# Nanobody edits against the anti-sigma F factor antagonist

A glycine in a loop, flanked by helical residues, leaves a spot with no side chain on the anti-sigma F factor antagonist of Bacillota. Around it lie the hydrophobic and charged residues of the site addressed by this nanobody. All structures and statements about binding here came from computation, not experiment.

Target sequence: MELTANITGNILICRVKGELDHHTAEEFRTFVDYNMENNPVKHLLLDLTHLSFMDSSGIGALIGRYKKVSSTGGRVMVVNENKQVSRVFEVSGIYEIIKSYSSISKAINDI

Starting nanobody: QVQLQESGGGLVQAGGSLRLSCAASGNTRLFKAIGWYRQAPGKEREFVAAIFGNIYTDYADSVKGRFTISRDNAKNTVYLQMNSLKPEDTAVYYCASANGDYWGQGTQVTVSS

Predicted starting complex, target first:
């Protein structure tokens, strides 16, 4: 799994490449939490464009980030076009708390 | 767009068990991600447990190992099985959609020593 972070305004943009599952979820949580805590950001945008797989551990990691970010008034947003990931989001009901966008610019413009 | 109704509360002695139900009516597409919350007198509402579809459950540390959340999709109902109840579990229990837009009326749980 590869993780990178960028900042635009008060938005932390984290790119996730590879798989987000029970093997990788802890690394993802640690990376996102560190960057949220050590930068002047309010919102989290997860660029999942290059994510090939997600399971229930991945969903749990996203929910955990949602709870942290929303506790300070921020939003969690995702960019995703992968069908497997979209199906996992749909069946879990995660779209009720996290909006999905087709591009980073669309997500940023919706704030 | 969805209505949530809790039931199953009551008075129970410490160490006892209760099962709470949260039944949904209306637009049940909004019933995939459901949580249980509780509020004791003079305290803020706190998270208890949540279920996301059929694939993810989450629990507050204070209830892990004692409470189990589950669902019956055919009945559009989410359950909270509460075992090994303690006096500090005394509260009004609410079910709610994960986004916080829809809440039930609450059901009282009282655990006596």
């Amino acid at each position: 799994m590869e993780l990178t972070a960028n900042i635009t305004g008060n938005i932390l943009i984290c790119r996730v490449k590879g798989e987000l599952d029970h093997h990788t979820a802890e690394e993802f949580r640690t990376f996102v939490d560190y960057n949220m805590e050590n930068n002047p950001v309010k919102h989290l945008l997860l660029d999942l464009t290059h994510l090939s797989f997600m399971d229930s551990s991945g969903i749990g990691a996203l929910i955990g980030r949602y709870k942290k970010v929303s506790s300070t008034g921020g939003r969690v947003m995702v960019v995703n076009e992968n069908k497997q990931v979209s199906r996992v989001f749909e069946v879990s009901g995660i779209y009720e708390i996290i909006k999905s966008y087709s591009s980073i610019s669309k997500a940023i413009n919706d704030i | 767009q969805v209505q949530l109704q809790e039931s199953g509360g009551g008075l129970v002695q410490a160490g006892g068990s209760l099962r709470l139900s949260c039944a949904a009516s209306g637009n049940t597409r909004l019933f995939k991600a459901i949580g249980w919350y509780r509020q004791a007198p003079g305290k803020e509402r706190e998270f208890v447990a949540a279920i996301f579809g059929n694939i993810y459950t989450d629990y507050a540390d204070s209830v892990k190992g004692r409470f189990t959340i589950s669902r019956d999709n055919a009945k559009n109902t989410v359950y909270l099985q509460m075992n090994s109840l303690k006096p500090e579990d005394t509260a009004v229990y609410y079910c709610a959609s994960a986004n916080g837009d829809y809440w039930g009326q609450g059901t009282q749980v009282t655990v006596s020593s």

Residues are numbered sequentially along each chain, not by an antibody scheme. Initially, the binder's CDR1 loop lay against target Gly93, while CDR2 covered Ile59, Gly60, Ile63, Ser92 and Ile97 and formed a salt bridge with Lys67.

## CDR1 and CDR3 near target Gly93 and Glu96

Trial 1 combined L30Y in CDR1 with A98D in CDR3 and ranked far worse than the start. Binder Leu30 had grazed target Glu96, and Ala98 had grazed Glu96 and Ile97; the variant had no reliable pose. Aspartate beside a glutamate may have been repelled, but neither edit was tested alone.

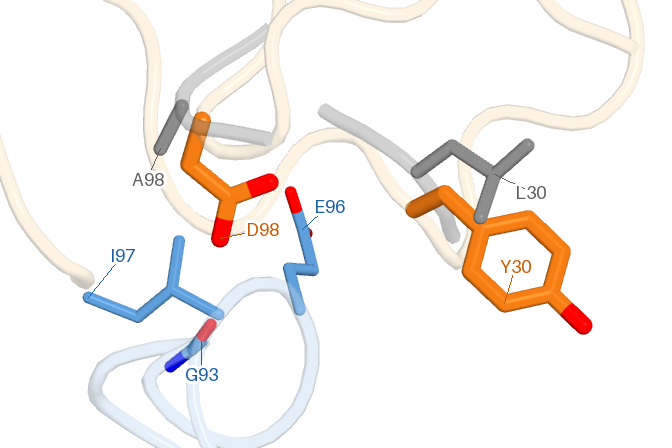
A98D and L30Y laid onto the earlier pose near Gly93, Glu96 and Ile97, with old side chains gray, new ones orange and target residues blue. The close-ups each come from a single predicted structure, whose polar contacts are dashed; the discussion ignores those that don't recur across predictions.

In trial 2, R29K and L30Q left computed binding about the same. Binder position 29 had no stable contact with either side chain, and Gln30 only brushed target Glu96, as leucine had. New backbone hydrogen bonds from binder Lys32 and Ala33 to Glu96 brought no clear benefit.

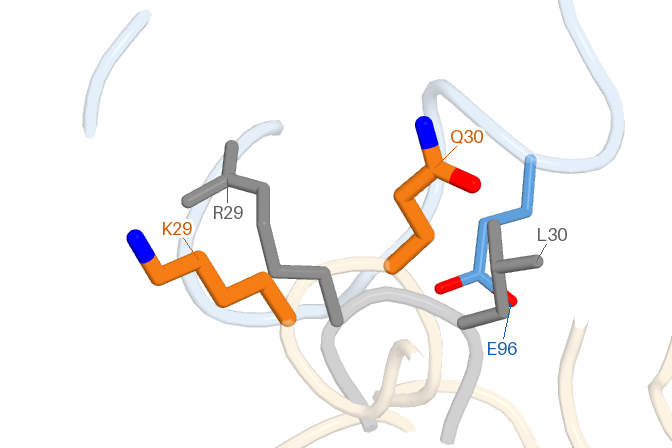
L30Q and R29K, with target Glu96.

Trial 3, A33K with A98F, was predicted to bind far worse. Binder Ala33 had rested on target Gly93, with Ala98 near Glu96 and Ile97, and no dependable placement emerged once both were enlarged. Crowding at either position was plausible.

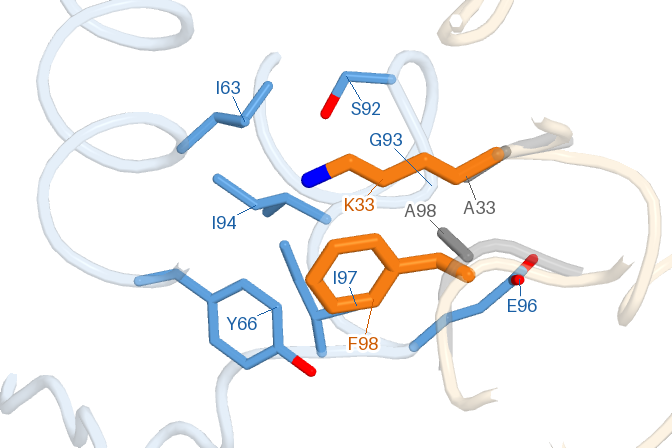
A98F and A33K laid onto the earlier pose, with target residues including Tyr66, Gly93, Glu96 and Ile97.

## CDR2 and CDR1 around target Ser92 and Lys67

With K32R and I55T in trial 4, computed binding went down sharply. Binder Lys32 had hydrogen-bonded to the backbone of target Glu90 and lain against Gly93, while Ile55 in CDR2 had packed against Ser92. The variant's pose was uncertain. Arginine kept the charge, whereas threonine gave up hydrophobic surface.

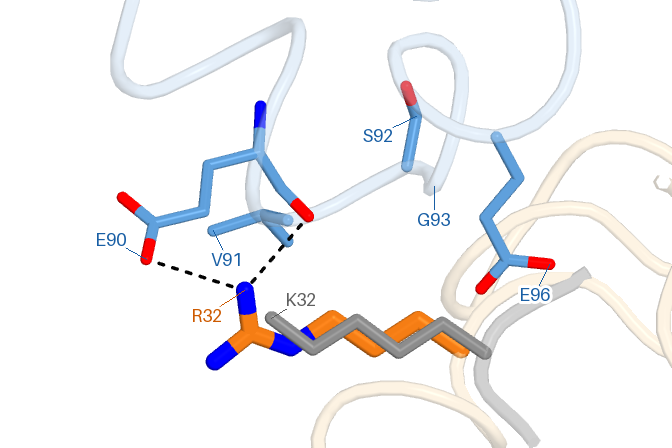
K32R, with target Glu90, Val91, Ser92, Gly93 and Glu96.

G53D alone, in trial 5, ranked far worse. Binder Gly53 had shared a backbone-to-backbone hydrogen bond with target Ser92, and the aspartate variant could not be placed reliably. Such a close approach of main chains probably left little room for a side chain, especially a charged one.

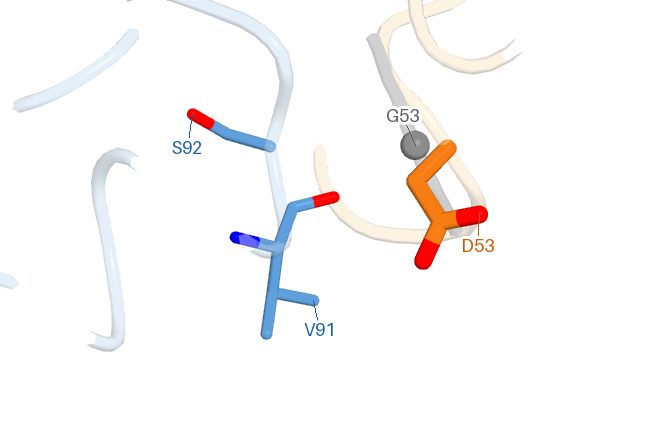
G53D, with target Val91 and Ser92.

Trial 6 paired L30K with D58W and was predicted to bind far worse, with no trustworthy pose. Binder Leu30 had been marginal, but Asp58 had formed the salt bridge with target Lys67. Tryptophan cannot supply that charge, making it the likelier cause, although the edits were not separated.

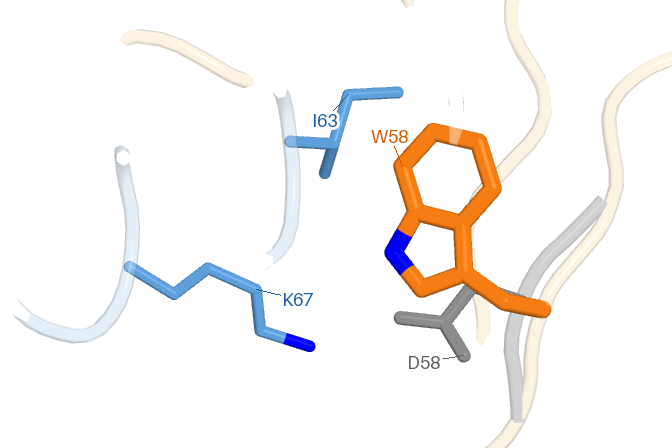
D58W laid onto the earlier pose, with target Ile63 and Lys67.

## CDR1 and CDR3 along target Glu90 to Ile97

L30I and A33T ranked worse in trial 7. Binder Ile30 remained at the fringe of target Glu96. Thr33 kept alanine's contact with Gly93 and added packing and a hydrogen bond with Glu96, but binder Phe52 lost its packing against Ser92. The branched threonine may have nudged CDR2 aside.

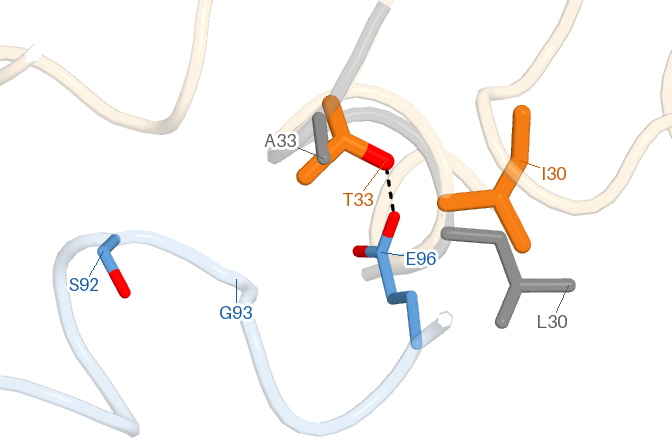
A33T and L30I, with target Ser92, Gly93 and Glu96.

Trial 8, L30R alone, was predicted to bind about as well as the start. Despite its opposite charge, the arginine merely grazed target Glu96, like the leucine before it. Binder Ala33 gained a backbone hydrogen bond to Glu96, and the edit was not kept.

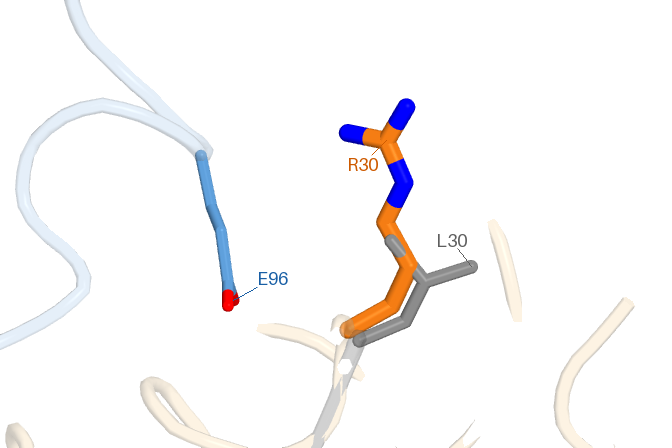
L30R, with target Glu96.

K32R alone, in trial 9, also ranked about the same. Binder Arg32 retained the hydrogen bond to the backbone of target Glu90, traded packing on Gly93 for packing on Glu90, and formed a salt bridge with that glutamate, as did binder Arg29. Exposed salt bridges often gain little because water competes for the charges. The result pointed to I55T, alone or in combination, as the problem in trial 4. The start remained the best design so far.

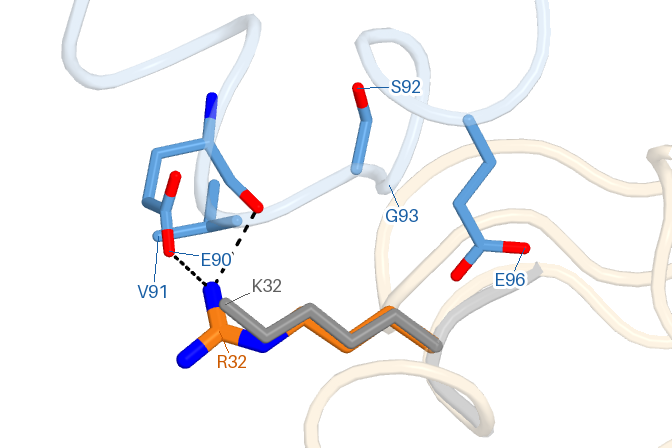
K32R, with target Glu90, Val91, Ser92, Gly93 and Glu96.

In trial 10, L30R with A98M ranked better, and both edits were carried forward. Binder Arg30 now packed against target Glu96, while Met98 lightly touched Tyr66 and Ile97 instead of Glu96 and Ile97. The backbones of binder Phe31, Lys32 and Ala33 all gained hydrogen bonds to Glu96. Since L30R alone had changed little, methionine appeared to matter, perhaps together with arginine. Its flexible, uncharged chain may have helped CDR1 settle around the glutamate.

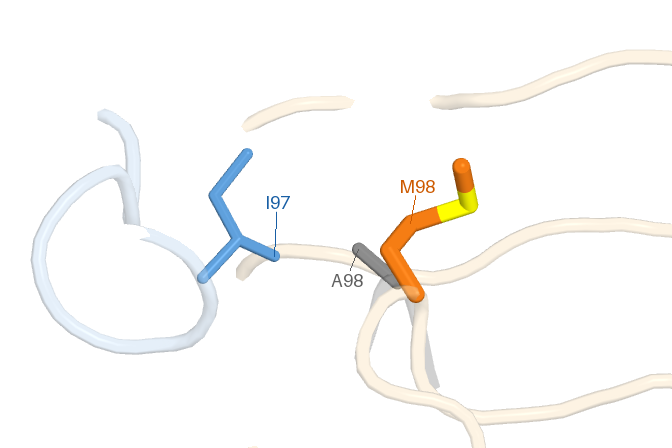
A98M, with target Ile97.

## The CDR1 and CDR2 faces of the interface

Computed binding went down with R30K and G53M in trial 11. Binder Lys30 held only a light contact with target Glu96, where arginine had packed. Met53 lay against Val91 and Ser92, but without glycine's backbone hydrogen bond. Binder Lys32 and Phe52 gained packing on Glu96 and Gly93, respectively, while Phe31 lost its bond to Glu96. Added packing apparently did not offset the losses, and either edit could have contributed.

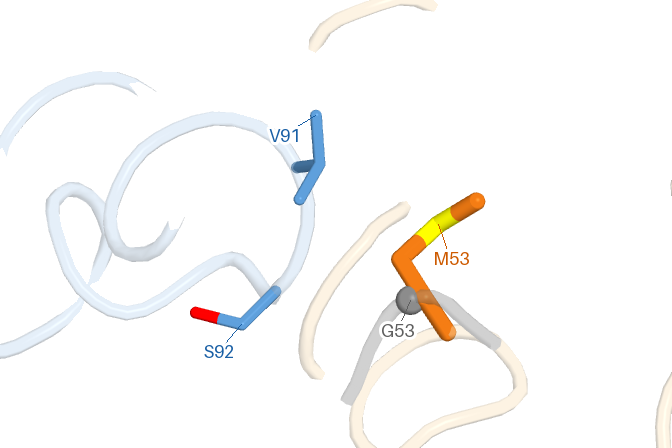
G53M, with target Val91 and Ser92.

Trial 12, K32D with D58Y, ranked far worse than the best design so far and gave no credible pose. Binder Lys32 had contacted target Glu90, Gly93 and Glu96, so aspartate brought a negative charge near those glutamates. Tyrosine removed Asp58's pairing with target Lys67. Either change could have been enough.

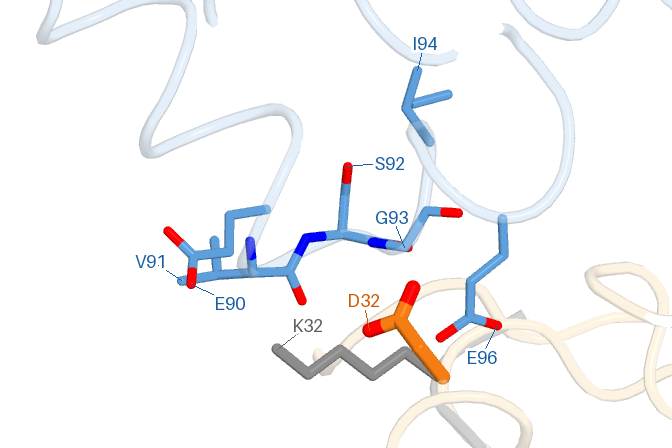
K32D laid onto the earlier pose, with target residues including Glu90, Gly93 and Glu96.

F52Y and G53D were predicted to bind far worse in trial 13. Binder Phe52 had packed against target Ile63, Ser92 and Ile97, next to Gly53's bond with Ser92, and the variant lacked a settled pose. G53D had done the same by itself, so little could be inferred about tyrosine.

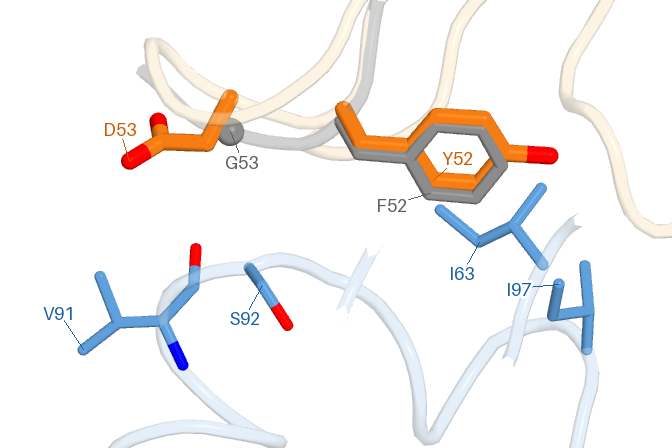
F52Y and G53D, with target Ile63, Val91, Ser92 and Ile97.

In trial 14, F31E and I55T sent computed binding far down, leaving the pose unresolved. Binder Phe31 had bonded to target Glu96 through its backbone, and Ile55 had covered Ser92. Glutamate may have repelled Glu96, while the smaller, polar threonine again fell under suspicion.

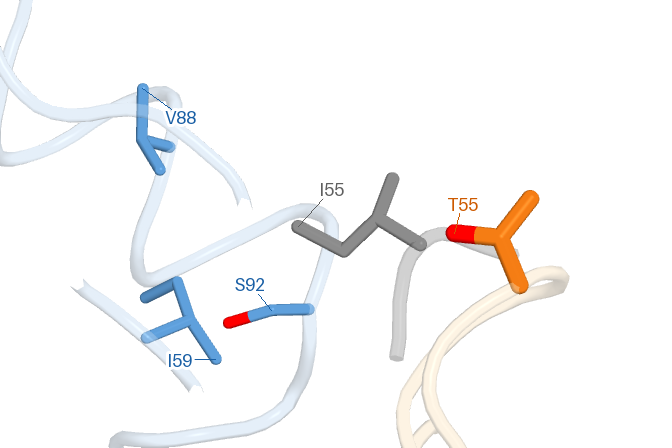
I55T, with target Ile59, Val88 and Ser92.

A33L alone ranked far worse in trial 15. Binder Ala33 had packed against target Glu96 and bonded to it through the backbone; with leucine, no reliable placement was found. Together with the lysine and threonine variants, this suggested a space suited to little more than a methyl group.

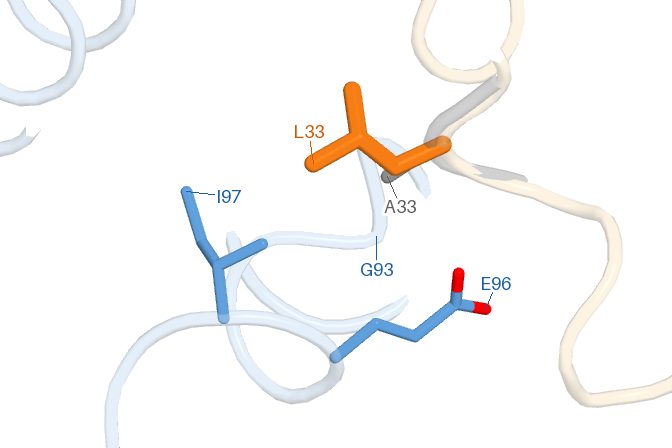
A33L laid onto the earlier pose, with target Gly93, Glu96 and Ile97.

## Positions in and behind the contact loops

Trial 16, I34M, was predicted to bind better and became the best design so far. Neither side chain at this CDR1 position made stable target contact. Binder Phe31 and Asn99 lost hydrogen bonds with target Glu96, and Ala33 lost its packing there, so the contacts did not explain the gain. Position 34 usually points into the nanobody core, and an effect on loop support was possible.

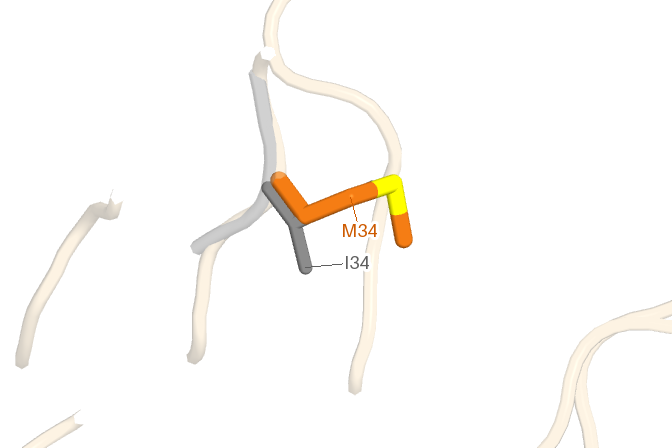
I34M, with no target residue close enough to be drawn.

With F31L and D101E in trial 17, computed binding went up again, and both were retained. Binder Leu31 made a backbone hydrogen bond to target Glu96, which Phe31 had by then only brushed, while Lys32 lost its bond to the Glu90 backbone. Position 101 in CDR3 had no lasting contact before or after. Leucine may have let CDR1 sit more favorably, but the credit could not be divided.

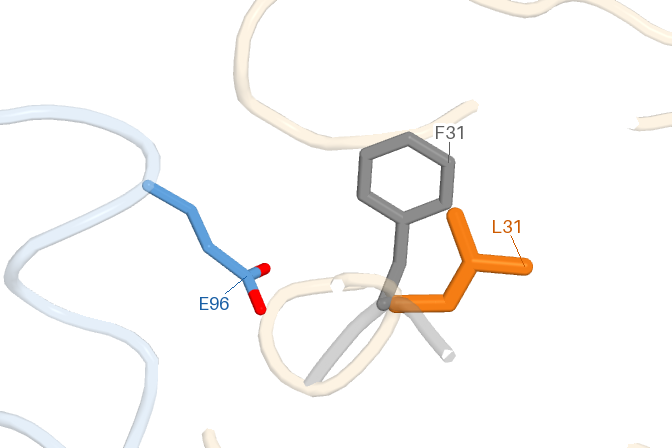
F31L, with target Glu96.

Trial 18, F52Y with I55L, ranked better, and both edits were kept. Binder Tyr52 preserved the ring's packing against target Ile63 and Ser92 but not Ile97, and Leu55 covered Ser92 as isoleucine had. No new contact accounted for the gain. A subtler improvement in shape fit was possible from either edit.

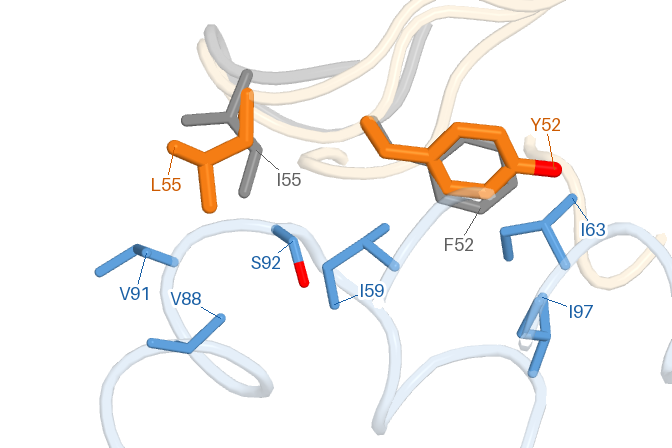
F52Y and I55L, with target Ile59, Ile63, Val88, Val91, Ser92 and Ile97.

## The whole interface

The design from trial 18 was the overall best, carrying L30R, F31L, I34M, F52Y, I55L, A98M and D101E. It ranked far better than the start, with a confidently predicted interface.

Final nanobody: QVQLQESGGGLVQAGGSLRLSCAASGNTRRLKAMGWYRQAPGKEREFVAAIYGNLYTDYADSVKGRFTISRDNAKNTVYLQMNSLKPEDTAVYYCASMNGEYWGQGTQVTVSS

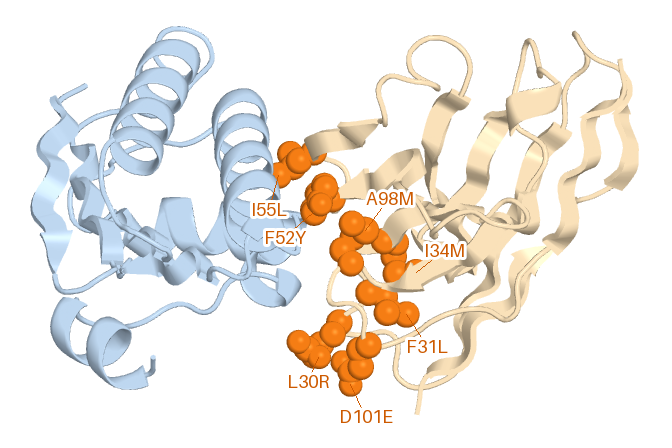
The final complex, with the target pale blue, the binder pale orange and side chains that differ from the start as orange spheres.

The predictions favored a CDR1 whose backbone at positions 31 to 33 bonded to target Glu96, with binder Arg30 alongside and Ala33 against Gly93. Position 32 suited a long, positive side chain, and the final lysine packed against target Val91. In CDR2, they favored an aromatic ring at 52 over target Ile63 and Ser92, glycine at 53 for the backbone bond, leucine at 55, and Asp58 opposite target Lys67. Binder Tyr56 covered Ile59, Gly60 and Ile63 but was never varied. Methionine was favored at binder positions 34 and 98 despite little direct contact.

The changes most clearly disfavored were leucine at binder position 33 and aspartate at 53, arguing for keeping both small. Paired edits also cautioned against threonine at 55, loss of Asp58, and acidic residues at 31, 32 or 98, near the target's glutamates.